The target is a PAS domain-containing protein from Lactobacillus delbrueckii.

Target sequence: MDTKEAIYVNKGLLELFGCELSSEFYDYYGQSLLNLISPGDQARVKEEFTDFVESAVDEERFRGDCQILTADARTLRVFCDMKYSVNQRYGALVYISFVLN

Starting minibinder sequence: MEFKHVNITLYLKNEDGETVEVSLDVEVQAEYISSDWDEAAEDLKEFAKGLLSFDHDIIDLAGFEIFGASEASEDYDNTYNLILKL

Predicted starting complex, target first:
Amino acid sequence: MDTKEAIYVNKGLLELFGCELSSEFYDYYGQSLLNLISPGDQARVKEEFTDFVESAVDEERFRGDCQILTADARTLRVFCDMKYSVNQRYGALVYISFVLN
Amino acid sequence: MEFKHVNITLYLKNEDGETVEVSLDVEVQAEYISSDWDEAAEDLKEFAKGLLSFDHDIIDLAGFEIFGASEASEDYDNTYNLILKL
């Protein structure tokens, strides 16, 4: 998880997590993007994500369902839509979209 | 880590003359976006294309080429997106 990094975030995502700047968001999740996920869901989400990225082929999609924990201490239920992409220029990417549930 | 704040509208056109505007208000790690502005706009188009496939209202951007850009975006939407580098 600490080798995965958010290279692109939109303003909506920052606001959803209670952040104004990407630096605040980056500081919030710190060493692991799992910190975005509520503690009760972290182990399951880690396993689902690991299974997805280890077996995914280019353009493969996955929809998860979890609770996120924001920097201002809100818990929100979301769908987490993911798409695996193998890009010659950027390498392996995961596109992620949260959908409020 | 260094982020570049990008707040622009890309103007795209296909061979049939159809046009779309893609408004971005995003933070991108500097090493993943070109220092050359024309290449940076193409980087942003590629990221937007990948993310827009999830959106219910999205036009498929395959076959659309950039023909202009504006530094200001007025769009606020309820999209919540990020891209992870594996």

All structures and binding outcomes described here come from computation, not measurement.

With the binder swap Y80F, binding is expected to stay level with the starting design. Like the tyrosine, F80 lies against target G12, L13, L16, F98 and L100 and hydrogen-bonds to F98 through its backbone, so the hydroxyl appears dispensable. The starting sequence remains the working design.

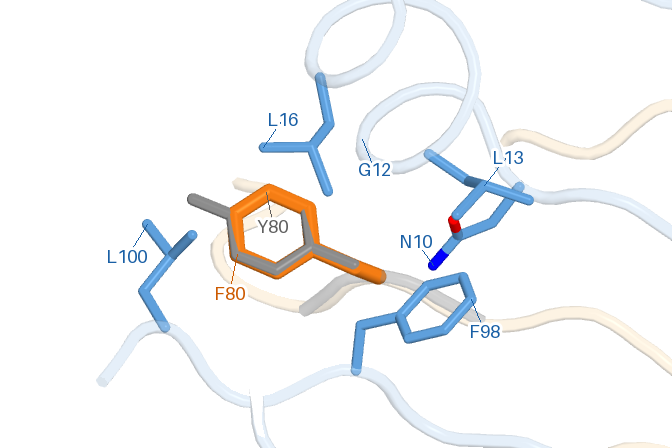
Y80F beside target G12, L13, L16, F98 and L100, with the old side chain gray, the new one orange and target residues blue. These views use one predicted model apiece and draw its polar contacts as dashes; the discussion ignores those that don't recur across predictions.

When E39P and L51A are applied to the binder's first helix, binding is predicted to weaken sharply. E39 only grazes target R89, and proline makes no lasting contact. L51 rests on target Y8 and Y95, whereas alanine reaches only Y8. Lost hydrophobic packing and a helix strained by proline are both plausible causes, and neither swap is kept.

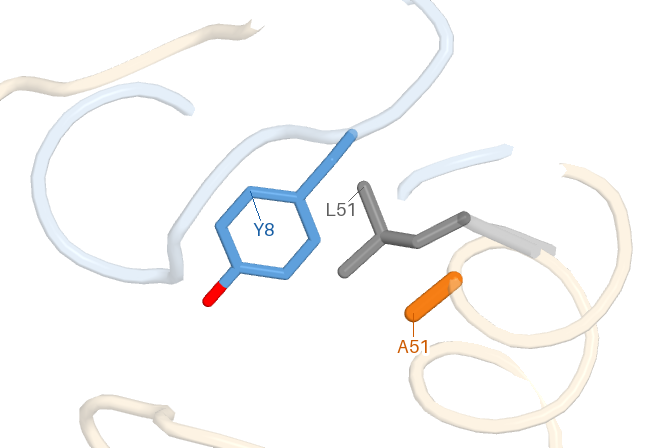
L51A near target Y8, with the old binder superimposed on the new pose.

The design combining E27F and L86Y has lower predicted affinity than the working design. In the binder's second strand, F27 gives up a hydrogen bond to target S22 but adds contact with K11 and L14. At the binder's C-terminus, Y86 still touches target V53 and A92 but loses K4, Y84, V94 and the backbone bond to A92. The ring may be too large for this site, although the paired swaps leave that unproven.

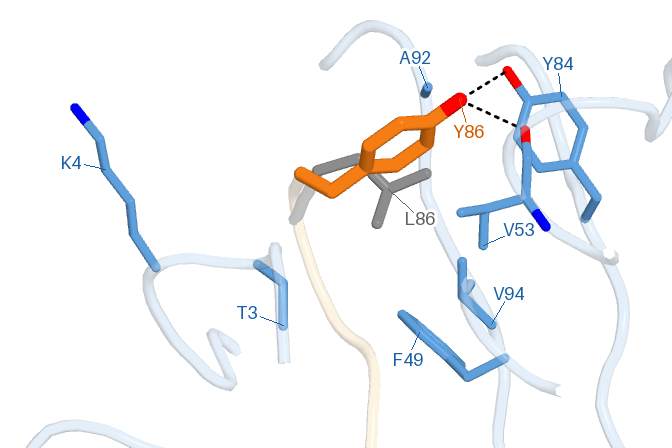
L86Y among target K4, V53, Y84, A92 and V94.

In the G50Q and I83L design, modelled binding is greatly diminished. In the binder's fourth strand, L83 retains the contacts of isoleucine with target I7, Y8, L93 and Y95. In the first helix, Q50 replaces glycine's backbone bond to target K83 with a side-chain bond and presses against Y95, which binder L51 no longer touches. This suggests crowding at position 50, without excluding a cost from I83L.

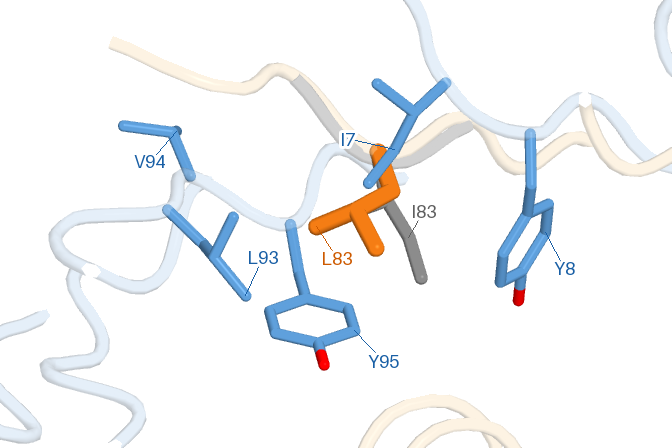
I83L beside target I7, Y8, L93 and Y95.

According to the prediction, the Y80W design binds about as well as the working design. Tryptophan keeps all of tyrosine's contacts and also reaches target V99. This hydrophobic patch seems to accept different aromatic rings without rewarding extra size, and Y80 stays.

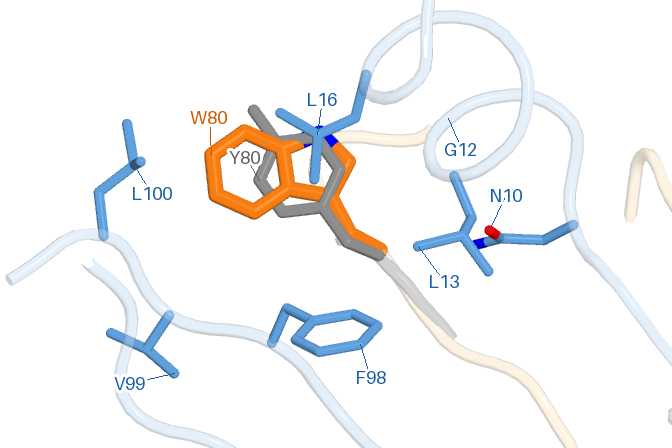
Y80W beside target L13, L16, F98, V99 and L100.

Once V28L is introduced, binding is expected to fall far below that of the working design. Both side chains touch target Y8 from the binder's second strand, so the contacts do not explain the loss. Valine's compact shape and preference for strands may matter here.

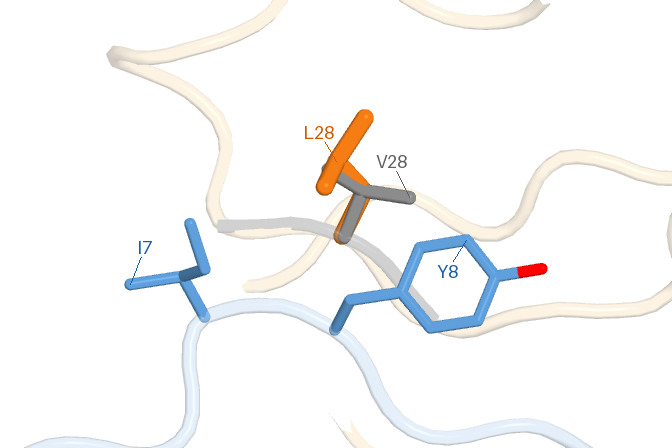
V28L next to target I7 and Y8.

When S53Q is applied, the predicted interaction weakens. From the binder's first helix, the serine hydroxyl hydrogen-bonds to target R61 and K83. Glutamine keeps only the backbone bond to R61, probably because its polar group sits too far out to take the hydroxyl's place.

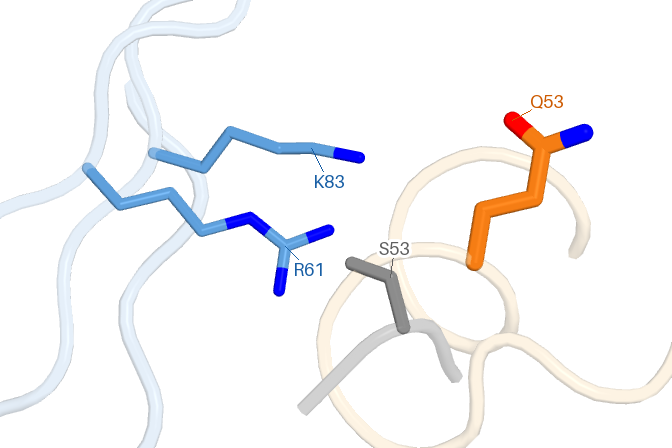
S53Q with target R61 and K83.

With F47H and L84N together, computed affinity declines. Binder F47, in the first helix, packs against target I7, Y8 and Y90, while histidine keeps only Y8 and adds a hydrogen bond to Y95. Binder L84, in the fourth strand, meets target A6, L33, F49 and I96, of which asparagine keeps only L33. Both swaps put polar groups on largely hydrophobic surfaces, and either could be responsible.

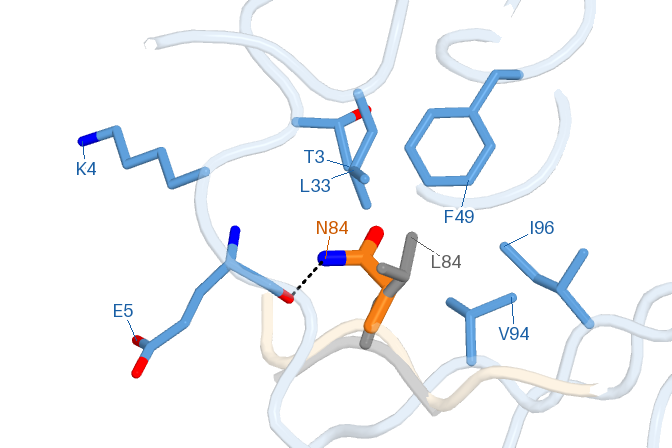
L84N among target L33, F49, V94 and I96.

In the E39Y design, predicted binding is essentially preserved. The glutamate's marginal contact with target R89 disappears, and tyrosine finds no steady partner. This helix position seems to contribute little directly, and the working design retains E39.

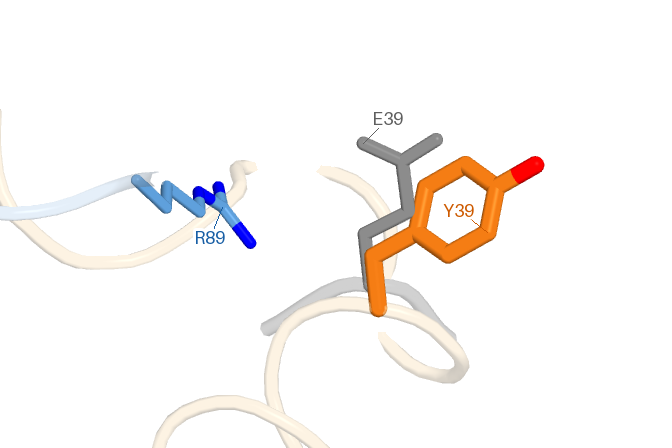
E39Y near target R89.

The prediction has the D43M design binding less well than the working design. Binder D43, in the first helix, forms a salt bridge with target R89 and a hydrogen bond with Y90. Methionine touches both but can make neither interaction. Binder E39 picks up a salt bridge to R89, which apparently does not compensate.

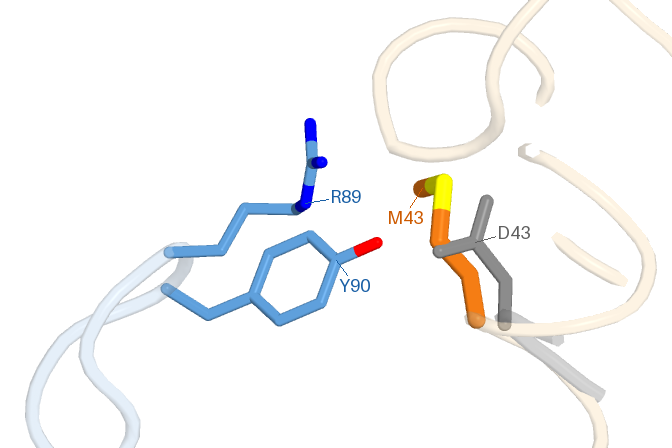
D43M beside target R89 and Y90.

Once E27S and L86V are combined, binding is expected to increase. Binder S27 keeps the backbone bond to target V9 while shedding glutamate's side-chain contacts with V9 and S22. V86 loses target Y84 but holds K4, V53, A92 and V94, along with the backbone bond to A92. Binder N81 also gains a hydrogen bond to target N10. Smaller side chains may let the strands settle more comfortably, although neither swap can be credited alone. Both enter the working design.

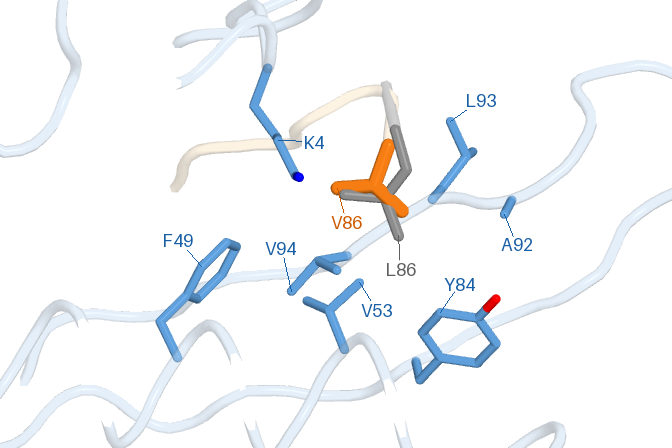
L86V among target K4, V53, Y84, A92 and V94.

When G50N is applied to this new working design, binding is predicted to weaken greatly. Asparagine trades glycine's backbone bond to target K83 for side-chain bonds to K83 and Y95, and leans on Y95. Together with the design containing G50Q, this suggests that the helix needs to approach the target closely here, leaving little room even for a side chain that forms bonds.

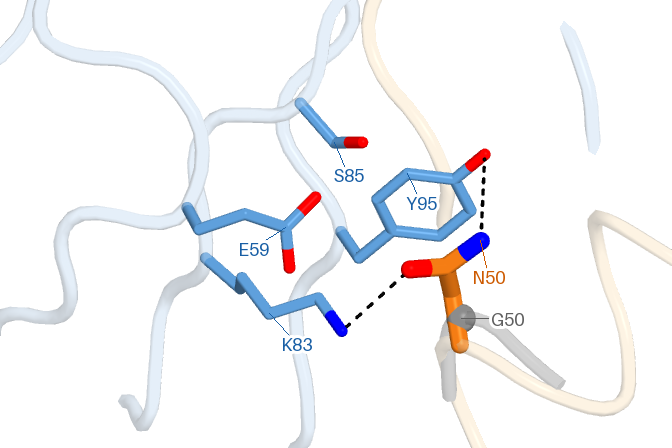
G50N near target K83 and Y95.

For E42P with Y80E, predicted affinity is reduced. Binder position 42 has no stable target contact before or after. E80 keeps its backbone bond to target F98 but loses packing against F98 and L100. A charged group probably suits this patch less well than the three aromatics do, though proline may also disturb the first helix.

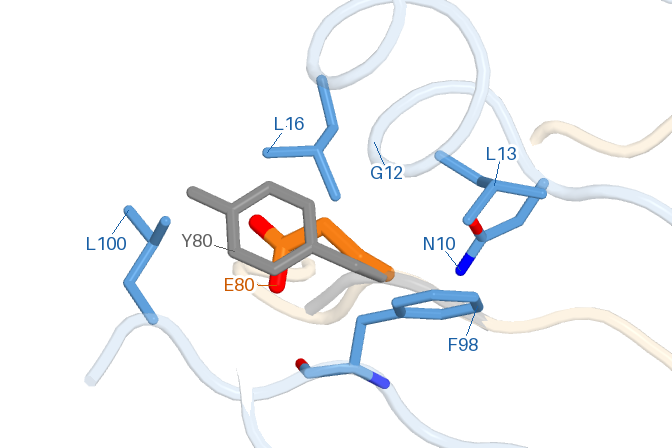
Y80E beside target G12, L13, L16, F98 and L100.

In the A72S design, modelled binding is about the same as in the working design. Neither alanine nor serine engages the target from this binder loop, consistent with the neutral result. The swap is not carried forward.

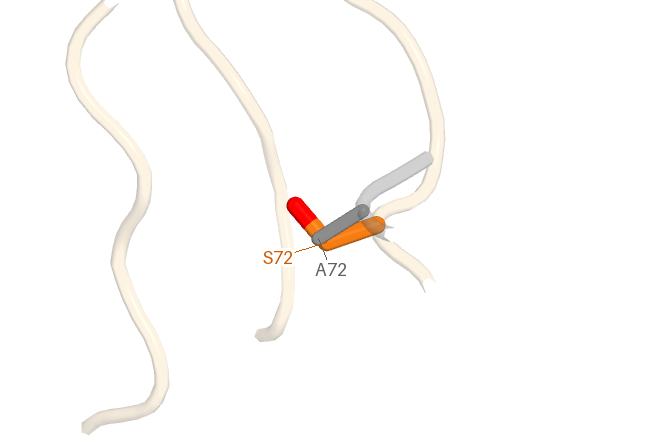
A72S, with no target residue close enough to be drawn.

According to the prediction, the L82Q design binds worse than the working design. In the binder's fourth strand, leucine contacts target A6, L13 and I96. Glutamine contacts V9, L13 and I96 and keeps the backbone bond to I96. The likely cost is placing an amide among hydrocarbon side chains that cannot satisfy its hydrogen bonds.

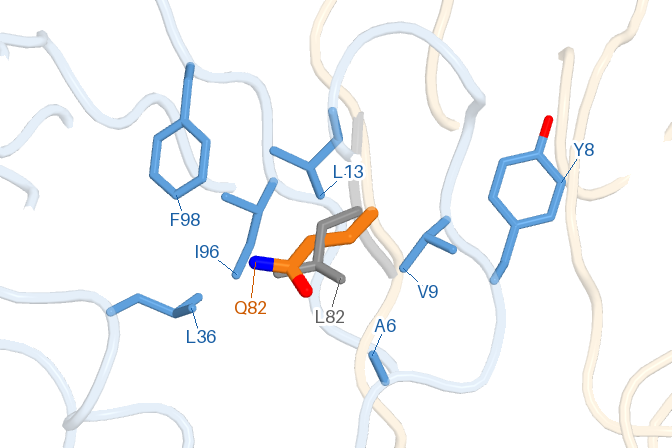
L82Q among target A6, V9, L13 and I96.

With F54L, binding is expected to rise above that of the working design. From the binder's first helix, leucine covers the same target residues as phenylalanine: D81, M82, K83, Y95, I96 and S97. Its backbone gains a hydrogen bond to target R61, while bonds from binder G50 to target K83 and from binder N81 to target S97 are lost. The smaller side chain may seat the helix better on the target's sheet. F54L joins E27S and L86V in the working design.

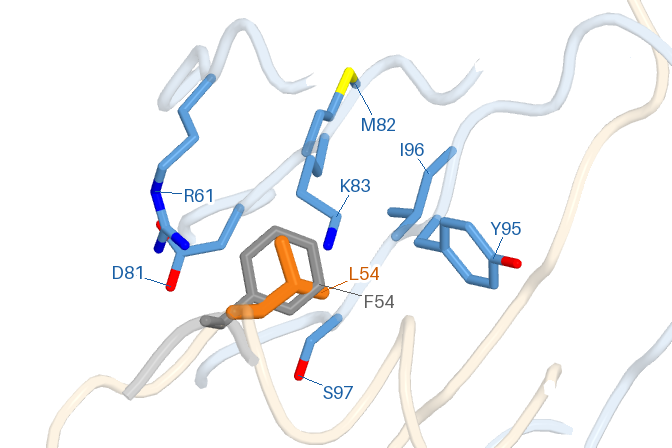
F54L beside target R61, D81, M82, K83, Y95, I96 and S97.

When Q29R and L82I are applied, the predicted interaction becomes much weaker. In the binder's second strand, R29 keeps its contacts with target I7 but loses glutamine's hydrogen bond to the backbone of A6. Binder I82 retains target L13, I96 and F98 and adds A6, V9 and F25. The broader packing does not rescue the pair, and neither swap is kept.

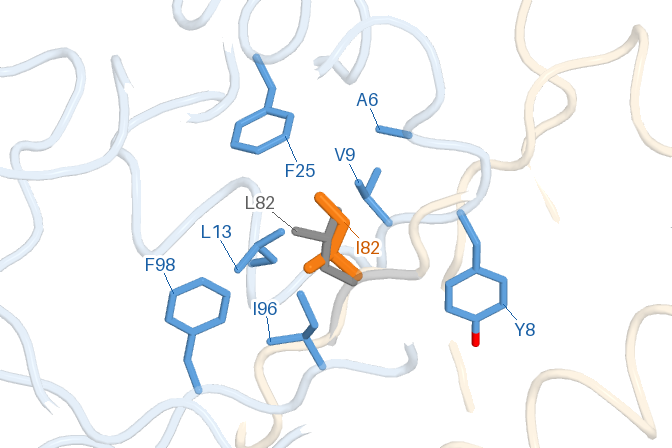
L82I among target A6, V9, L13, F25, I96 and F98.

For V26M, computed affinity drops steeply. In the binder's second strand, valine touches target Y8 and N10, whereas methionine touches only Y8. Binder V28 and F47 also lose contact with Y8, suggesting that the longer side chain disrupts the cluster around this ring.

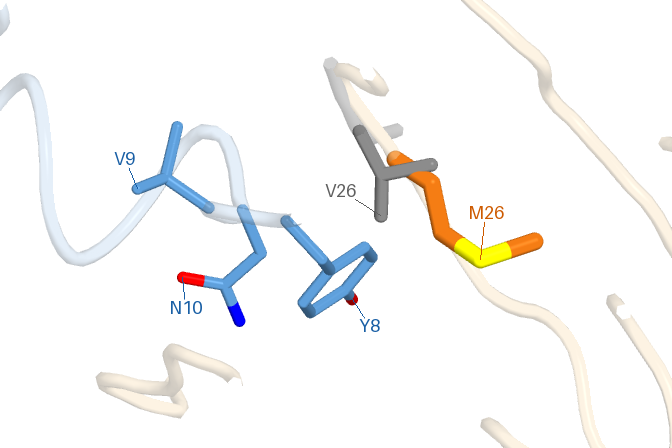
V26M next to target Y8, V9 and N10.

In the design with Q29R alone, predicted binding is greatly diminished. Arginine gains a salt bridge to target E5 and contact with Y26, but again lacks the bond to the A6 backbone. That bond may help align the strands in a way the salt bridge cannot. Q29R is thus enough to account for the loss seen in combination with L82I, whose own effect remains unknown.

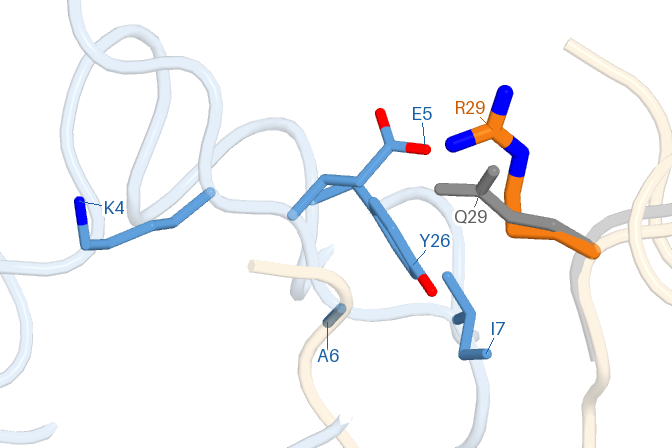
Q29R near target E5, A6, I7 and Y26.

The best design overall carries E27S, F54L and L86V. It is predicted to bind far better than the starting design, with a confidently modelled interface.

Final minibinder sequence: MEFKHVNITLYLKNEDGETVEVSLDVSVQAEYISSDWDEAAEDLKEFAKGLLSLDHDIIDLAGFEIFGASEASEDYDNTYNLILKV

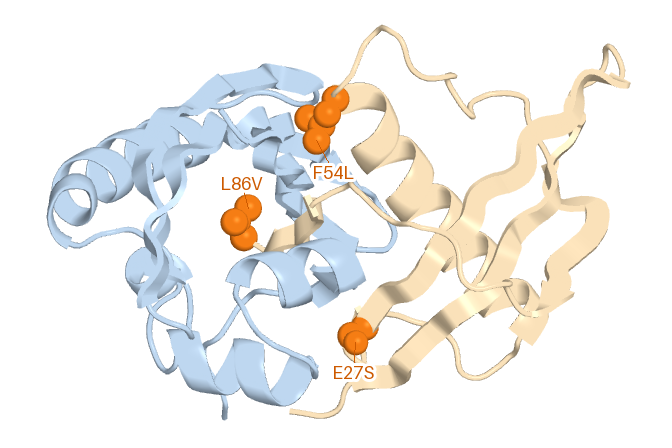
The final complex, with the target pale blue, the binder pale orange and the side chains changed from the start shown as orange spheres.

The predictions favor a binder that pairs backbone to backbone with this target along two stretches. Binder residues 25 to 29 run beside target I7 to K11, while residues 80 to 86 lie between target E5 to N10 and A92 to F98. Along the first stretch, the preference is for compact valines at 26 and 28, against target Y8, and glutamine at 29. Along the second, it is for an aromatic at 80 and a hydrophobic residue at 82, with I83 and L84 retained on less direct evidence. Serine at 27 and valine at 86 are favored as a pair.

In the binder's first helix, the predictions favor aspartate at 43 for target R89 and Y90, glycine at 50, serine at 53 near target R61 and K83, and leucine over phenylalanine at 54. F47 and L51 supply hydrophobic packing, though neither is tested alone, while positions 39 and 72 each tolerate a single swap. The changes to avoid are longer side chains at 26, 28, 29, 50 and 53, loss of the charge at 43, polar groups on the hydrophobic patches and, less certainly, proline in the helix. Across these designs, predicted binding appears to depend more on close fit than on added contacts.